Student: What are we starting from?

Tutor: A nanobody modelled against a bacterial RelE/ParE family toxin from a type II toxin-antitoxin system. All structures and binding effects here are computed, not measured.

The target is: MENLRLTKQALGQLKKLNKSDKNTAKNIKSVLLSLNSGNITGEVLQGYSSFFKIRIGKFRLIHTTIDGILIVAIIEKRETVYKTFKHLVKNSDFLNL

The starting nanobody, numbered sequentially rather than by an antibody scheme, is: QVQLVETGGGLVQTGGSLRLSCKASGRTSNIAIMGWFRQAPGKERDFVAKITWREGIITYADSVKGRFTISRDNASNMVYLLMNNLKPEDTAVYYCAALVLEYETPLVFEIITYWGQGTQVTVSS

The two are predicted to dock like this:
């Protein structure tokens, strides 16, 4: 519940969308609430069994749990989310398993 | 912000045992995972073992299951790797690593990995 945390990247995207695409921002916030309450879980990301993806219109939300902490790691456009994710996991060999 | 120092490396015969230790110091309160990696000459760095700091959930690489044991002592900020039944293939520099959630606010953070300097383990025939 209060365990859900956002990376700097994820919060930055949400802030940007609050200005430029309020409907998408509203949908993302609804997903965050549902995720935090345990009502939804994303699809497992192929090759990365600890990461999950949720589709939100043109955007993707990637989440994981690290040491009992629910983390929204990435909020990004469909077209660039994989590249952003690869940069995240490249910088932490613990996540590239 | 986090410093990691490994000890316990050395030369050992095939079938022998070694225990590696790693002390974390600095801003350690947000360590989420600690673990061990190794790098043999001419190879990329390989995962060995990890333990989630508070939950204690352990993962091993297949190549070391049943032979290596990771453990931690939260109070002293130590992680250990007990290596039994060592083989020449285990020869490598072993690195301690820590995944840290570095918070800017209570809800917003960066994921950062810190590395030790490494300790040599050599397993002779």
């Amino acid at each position: 519940m209060e365990n859900l945390r956002l990376t700097k990247q994820a919060l930055g995207q949400l802030k940007k969308l609050n200005k430029s695409d309020k409907n998408t921002a509203k949908n993302i916030k609804s997903v965050l609430l549902s995720l935090n309450s345990g009502n939804i879980t994303g699809e497992v990301l192929q090759g990365y069994s600890s990461f999950f993806k949720i589709r939100i219109g043109k955007f993707r939300l990637i989440h994981t749990t690290i040491d009992g902490i629910l983390i929204v790691a990435i909020i990004e456009k469909r077209e660039t989310v994989y590249k952003t994710f690869k940069h995240l996991v490249k910088n932490s060999d613990f996540l590239n398993l | 912000q986090v410093q990691l120092v490994e000890t316990g490396g050395g030369l050992v015969q095939t079938g022998g045992s070694l225990r590696l230790s790693c002390k974390a110091s600095g801003r350690t309160s947000n360590i989420a995972i600690m673990g061990w990696f190794r790098q043999a000459p001419g190879k990329e760095r390989d995962f060995v073992a990890k333990i989630t700091w508070r939950e204690g959930i352990i993962t091993y690489a297949d190549s070391v299951k049943g032979r290596f044991t990771i453990s931690r002592d939260n109070a002293s900020n130590m992680v250990y790797l007990l290596m039994n039944n060592l083989k020449p293939e285990d020869t490598a520099v072993y690195y301690c690593a820590a995944l840290v959630l570095e918070y800017e606010t209570p809800l917003v953070f960066e994921i950062i990995t810190y590395w030790g300097q490494g300790t040599q383990v050599t397993v002779s025939s």

Student: How does it sit?

Tutor: CDR3 forms backbone hydrogen bonds with target L6 and K8, and salt bridges with K8. CDR2 meets the target loop at D67 and G68. Framework and CDR side chains surround target D93, F94, L95 and L97. Each trial edits the best nanobody so far, the parent sequence, and is compared with it.

Student: What do T52Y and A97L do? T52 in CDR2 rests on target D67, and A97 in CDR3 on target F94.

Tutor: The pair ranks lower. Both keep their partners and Y52 also reaches target I66, but binder R54 loses its salt bridge with D67. The added bulk may disturb the fit.

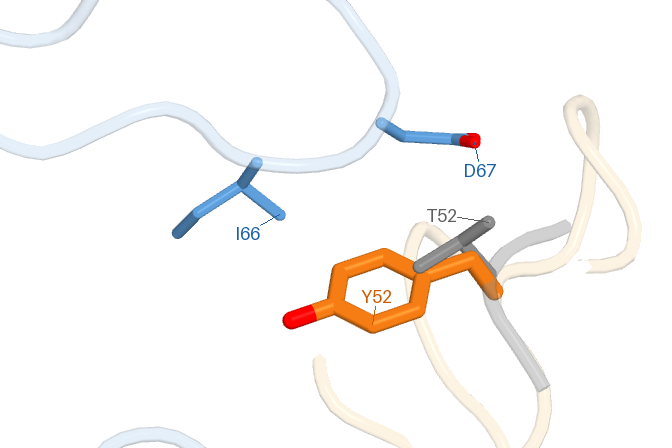
T52Y near target I66 and D67, with the old side chain gray, the new one orange and target residues blue. Only one of the repeated predictions is pictured each time, with dashes for its possible hydrogen bonds; the text follows the consensus of the predictions, so the two can differ.

Student: And L101R, in CDR3, where leucine lies against target I71?

Tutor: It is a far poorer predicted binder, with no reliable placement on the target. A charged side chain probably suits this hydrophobic strand surface badly.

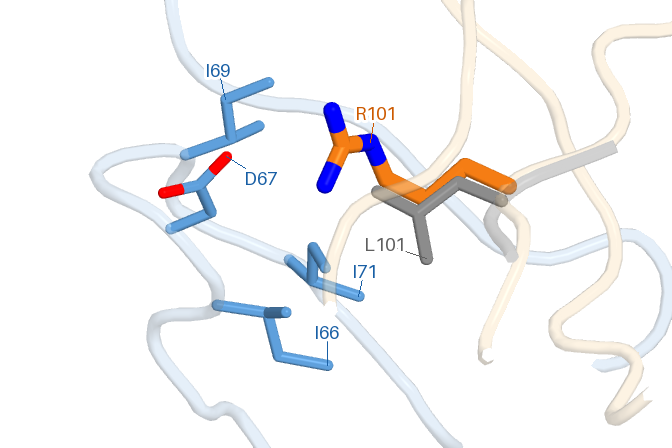
L101R with target I66, D67, I69 and I71.

Student: What about I31V with L107F? I31 in CDR1 grazes target D67, and the backbone of L107 in CDR3 bonds to target L6.

Tutor: Together they are predicted to be neutral. V31 still grazes D67, while F107 makes no lasting contact. Binder R54 and E55 gain contact with target D67 and G68, which may compensate.

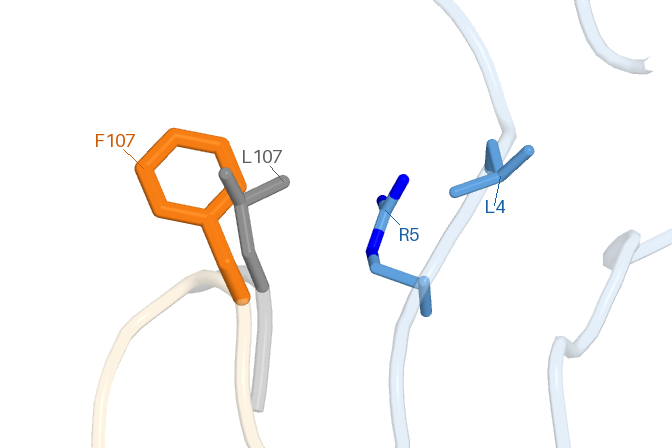
L107F beside target L4 and R5.

Student: V108 in CDR3 touches K8 and L11 on a target helix. How does V108M fare?

Tutor: It ranks about level. Methionine keeps both contacts, so there seems to be room for a longer nonpolar side chain, though binder R45 loses its salt bridge with target D93.

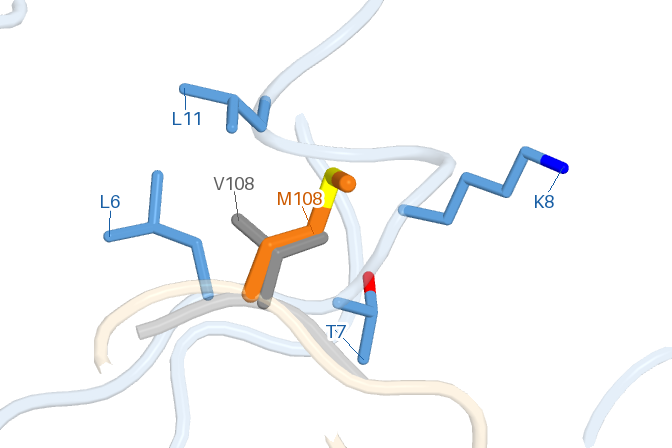
V108M with target L6, T7, K8 and L11.

Student: Suppose we make L99A and L101G in CDR3. L99 covers target F94 and L95, and L101 meets target I71.

Tutor: The calculation strongly disfavors that and finds no convincing pose. Removing both leucines presumably strips away much of the hydrophobic contact, though their shares can't be separated.

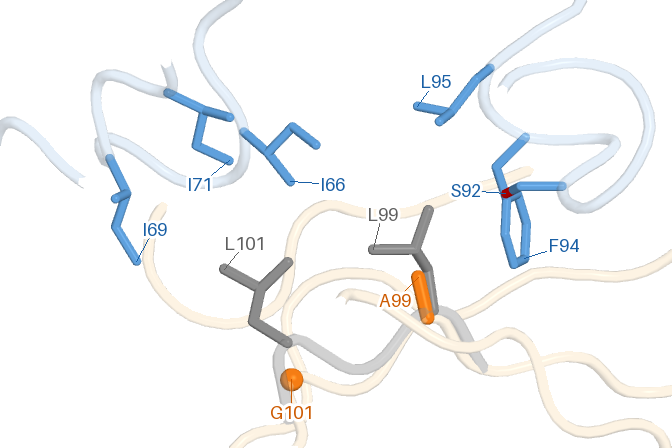
L99A and L101G laid onto the parent's pose, with target I66, I69, I71, S92, F94 and L95.

Student: How about A98F with L101Q? A98 in CDR3 only brushes target F94, while L101 sits on I71.

Tutor: This ranks far lower, and the binding pose is uncertain. Glutamine brings a polar amide to a greasy surface, and phenylalanine may crowd the base of CDR3. Either could be responsible.

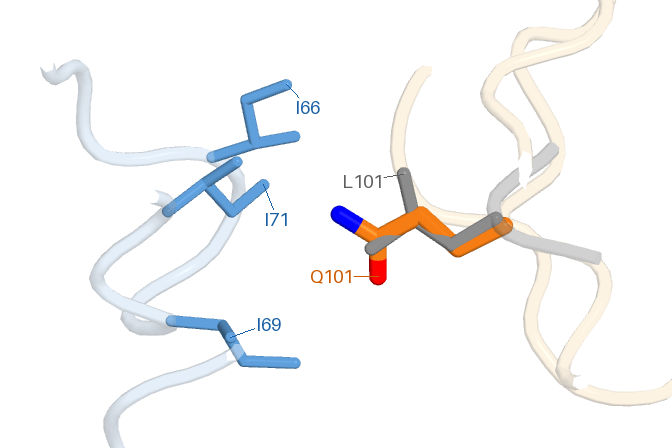
L101Q with target I66, I69 and I71.

Student: I33 in CDR1 contacts target I66 and F94, and A97 also meets F94. What happens with I33M and A97M?

Tutor: They are predicted to be deleterious. Both methionines touch F94, but position 33 loses I66. Isoleucine's branched shape may span those target residues better, and enlarging A97 may also cost something.

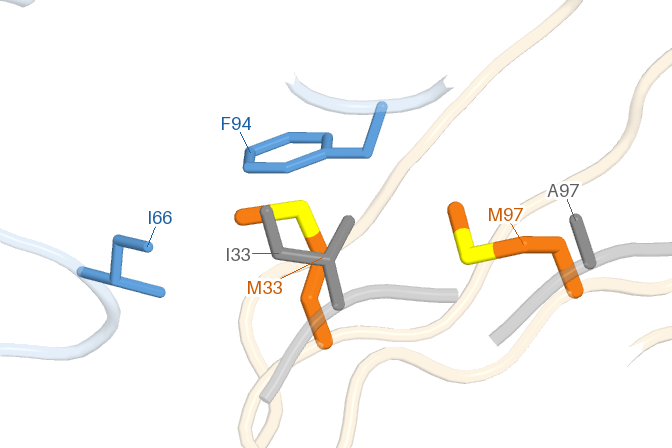
I33M and A97M with target I66 and F94.

Student: And A32E with I33L, both in CDR1? A32 lies at the fringe of target I66 and D67, and I33 spans I66 and F94.

Tutor: The result is a poorer predicted binder. E32 touches I66 and D67, but puts a negative charge near that aspartate. L33, like methionine, keeps F94 and loses I66. Both repulsion and lost packing are plausible causes.

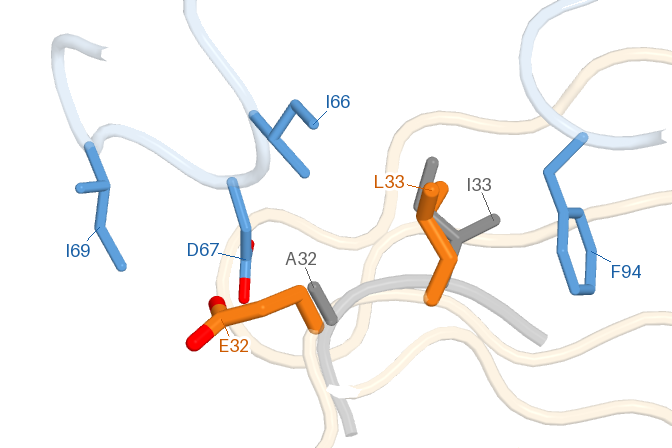
A32E and I33L with target I66, D67, I69 and F94.

Student: What of G35K and Y103I? G35 in CDR1 hardly reaches target F94, and Y103 in CDR3 leans on target R5.

Tutor: They are strongly disfavored by the calculation, which leaves the complex without a trustworthy pose. Lysine may be too large and charged beside F94, and isoleucine lacks a ring to lay against arginine.

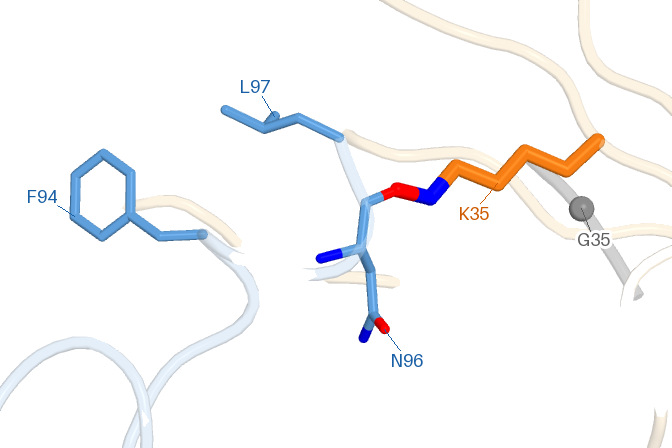
G35K with target F94, N96 and L97.

Student: What does G35P do alone, at that same glancing contact with F94?

Tutor: The ranking is essentially unchanged. Proline now rests on F94, but binder F37 and R45 lose their contacts with target D93. With other small shifts, the gains and losses seem to cancel.

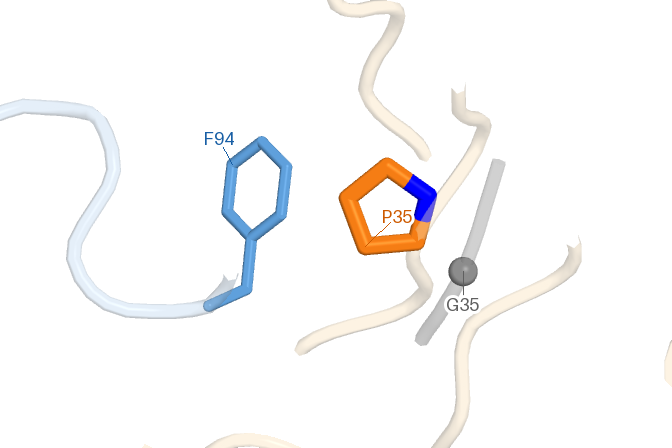
G35P beside target F94.

Student: Then L99F with Y103K, replacing the leucine on target F94 and L95 and the tyrosine on target R5?

Tutor: That variant ranks lower. F99 adds target I66 and S92, but K103 has no stable partner, and binder F109 loses side-chain contact with target L6, T7 and I71. Lysine may be repelled by R5, or the new ring may displace CDR3.

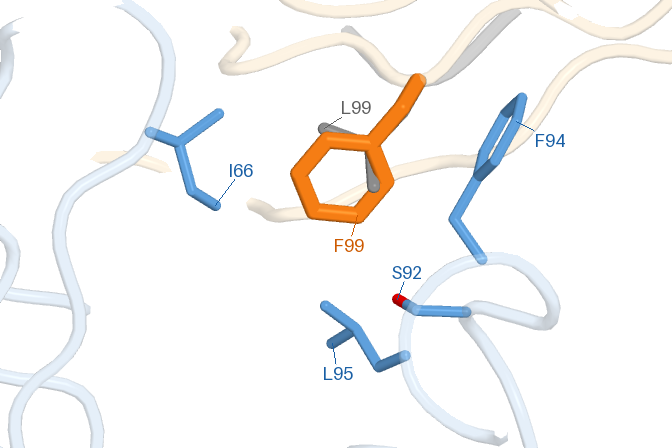
L99F with target I66, S92, F94 and L95.

Student: What about L107I and T113E in CDR3? L107 has its backbone bond to target L6, and T113 skims target N91, S92 and F94.

Tutor: This is a better predicted binder and becomes the parent sequence. I107 keeps the L6 bond and adds contact with target R5. E113 hydrogen-bonds to S92 and the backbone of D93 and F94, despite the nearby negative charge of D93, while binder K50 loses its bond to the F94 backbone. Glutamate's reach probably helps, but neither edit is tested alone.

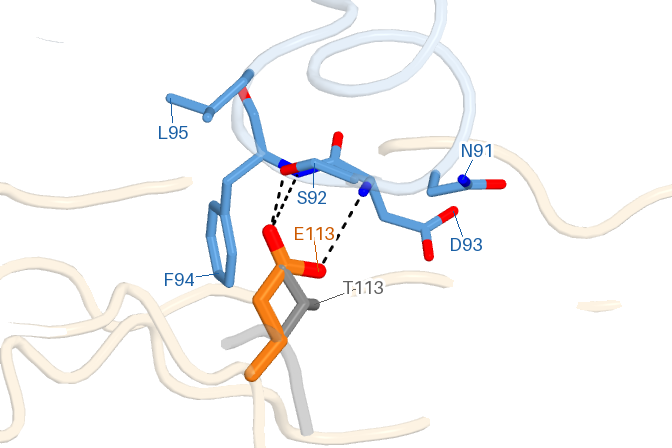
T113E with target N91, S92, D93, F94 and L95.

Student: How do T52H and Y103W fare, given that T52 touches target D67 and Y103 target R5?

Tutor: They are predicted to be strongly deleterious. H52 all but leaves D67, and although W103 stays on R5, binder I107 loses its contact there. Larger rings may fit poorly, but these modest shifts don't explain so large a drop.

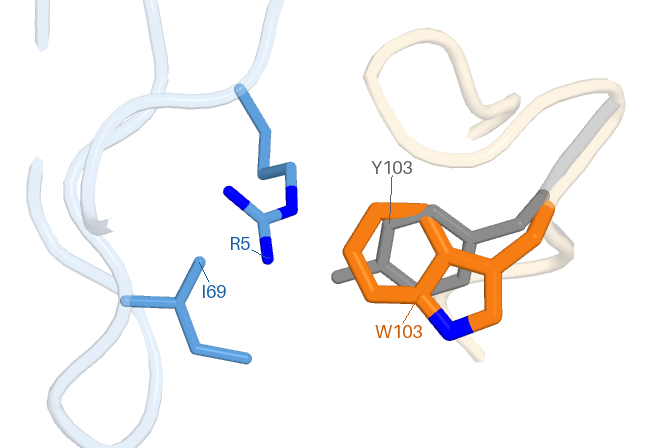
Y103W with target R5 and I69.

Student: And I107L with V108L? I107 touches target R5 and bonds to L6, while V108 meets target K8 and L11.

Tutor: The calculation disfavors them. L108 keeps its partners, but L107 slips to glancing contact, and both it and binder F109 lose their backbone bonds to L6. Leucine at 107 makes that bond in the starting design, so the combination may be what loosens the pairing.

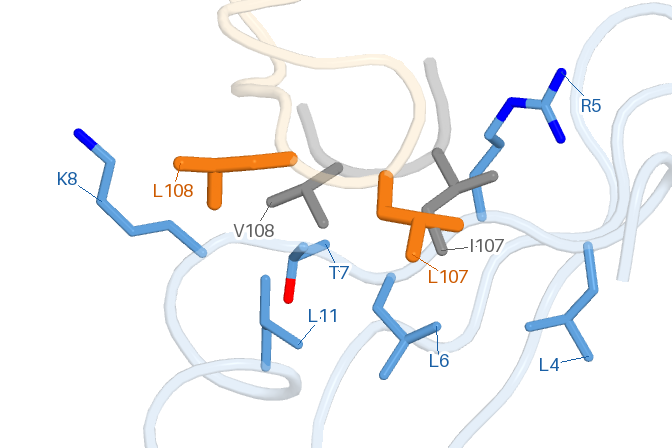
I107L and V108L with target L4, R5, L6, T7, K8 and L11.

Student: What do E104D and F109L do in CDR3? E104 forms a salt bridge with target K8. F109 lies over target R5, L6, T7 and I71, with backbone bonds to L6 and K8.

Tutor: They rank higher, and both enter the parent sequence. D104 keeps the salt bridge, and L109 keeps the backbone bonds and contact with R5 and I71. Binder L101 gains target I69 and binder I111 touches target L95, though I107 leaves R5. The smaller side chains may let CDR3 settle more snugly, but the credit can't be divided.

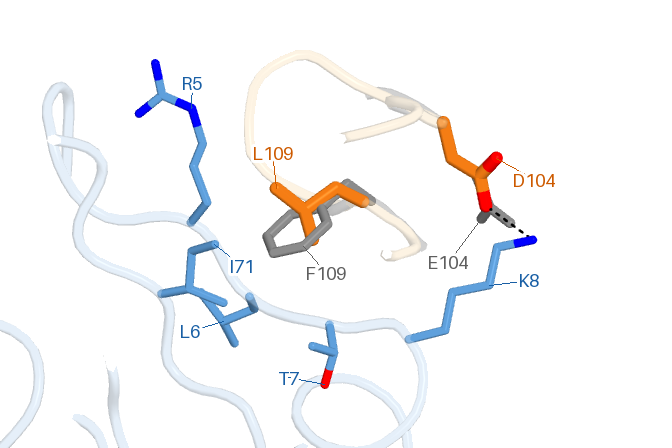
E104D and F109L with target R5, L6, T7, K8 and I71.

Student: K50 in CDR2 now lies against target F94 and L97. What about K50V?

Tutor: It is predicted to be beneficial and joins the parent sequence. Valine keeps both contacts, although binder I111 loses target L95. With lysine's backbone partner already gone, the likely gain comes from removing a charge beside hydrophobic residues.

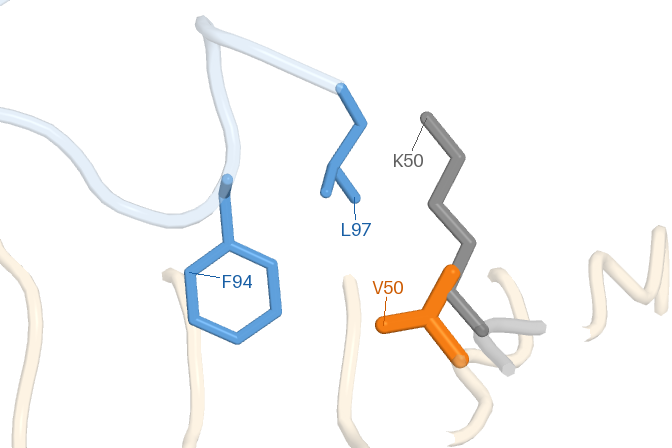
K50V with target F94 and L97.

Student: And I107V, where isoleucine now contributes just its backbone bond to target L6?

Tutor: The calculation has no real preference, so I107 stays. Valine makes the same bond, suggesting that isoleucine's extra carbon matters little here.

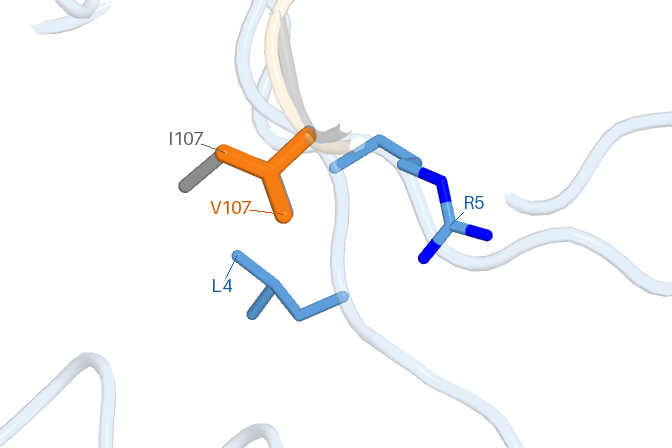
I107V beside target L4 and R5.

Student: What happens with L101S and D104Y? L101 covers target I69 and I71, and D104 pairs with target K8.

Tutor: The variant is a much poorer predicted binder, with no dependable pose. Serine gives up hydrophobic bulk and tyrosine cannot form the salt bridge. Either loss could matter, though every variant replacing L101 ranks far lower.

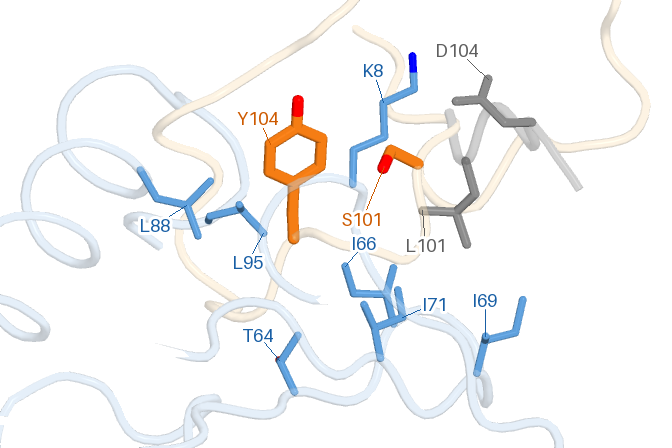
L101S and D104Y laid onto the parent's pose, with target K8, T64, I66, I69, I71, L88 and L95.

Student: Which design comes out best overall?

Tutor: The one carrying K50V, E104D, L107I, F109L and T113E. It ranks far higher than the start, and its interface is predicted with confidence.

Its sequence is: QVQLVETGGGLVQTGGSLRLSCKASGRTSNIAIMGWFRQAPGKERDFVAVITWREGIITYADSVKGRFTISRDNASNMVYLLMNNLKPEDTAVYYCAALVLEYDTPIVLEIIEYWGQGTQVTVSS

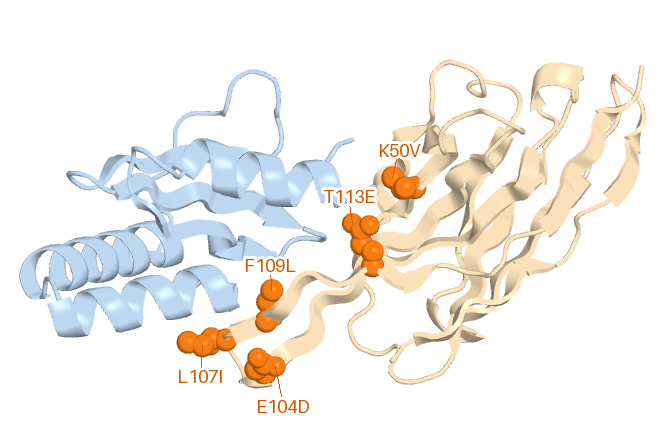
The final complex, with the target pale blue, the binder pale orange and side chains that differ from the start as orange spheres.

Student: So what does this target want from a binder?

Tutor: The predictions favor well-fitted nonpolar side chains over target I66, I69, I71, F94, L95 and L97. In the binder, that means I33, V50, L99 and especially L101, supported by framework F37 and F47. They also favor CDR3 backbone pairing with target L6 and K8, with isoleucine or valine at binder position 107 and leucine at 109.

Around that core, the preferred design has acidic D104 and E110 at target K8, Y103 against target R5, R54 at target D67, and E113 reaching the target loop from S92 to F94.

The calculations argue against charge, polarity or lost bulk at binder position 101, and against lysine at 50. Variants that enlarge T52 or A97, or replace I33 or Y103, also rank lower, although those edits all come in pairs. Extra contact alone does not ensure a better predicted binder, since a gain at one spot often accompanies a loss at another.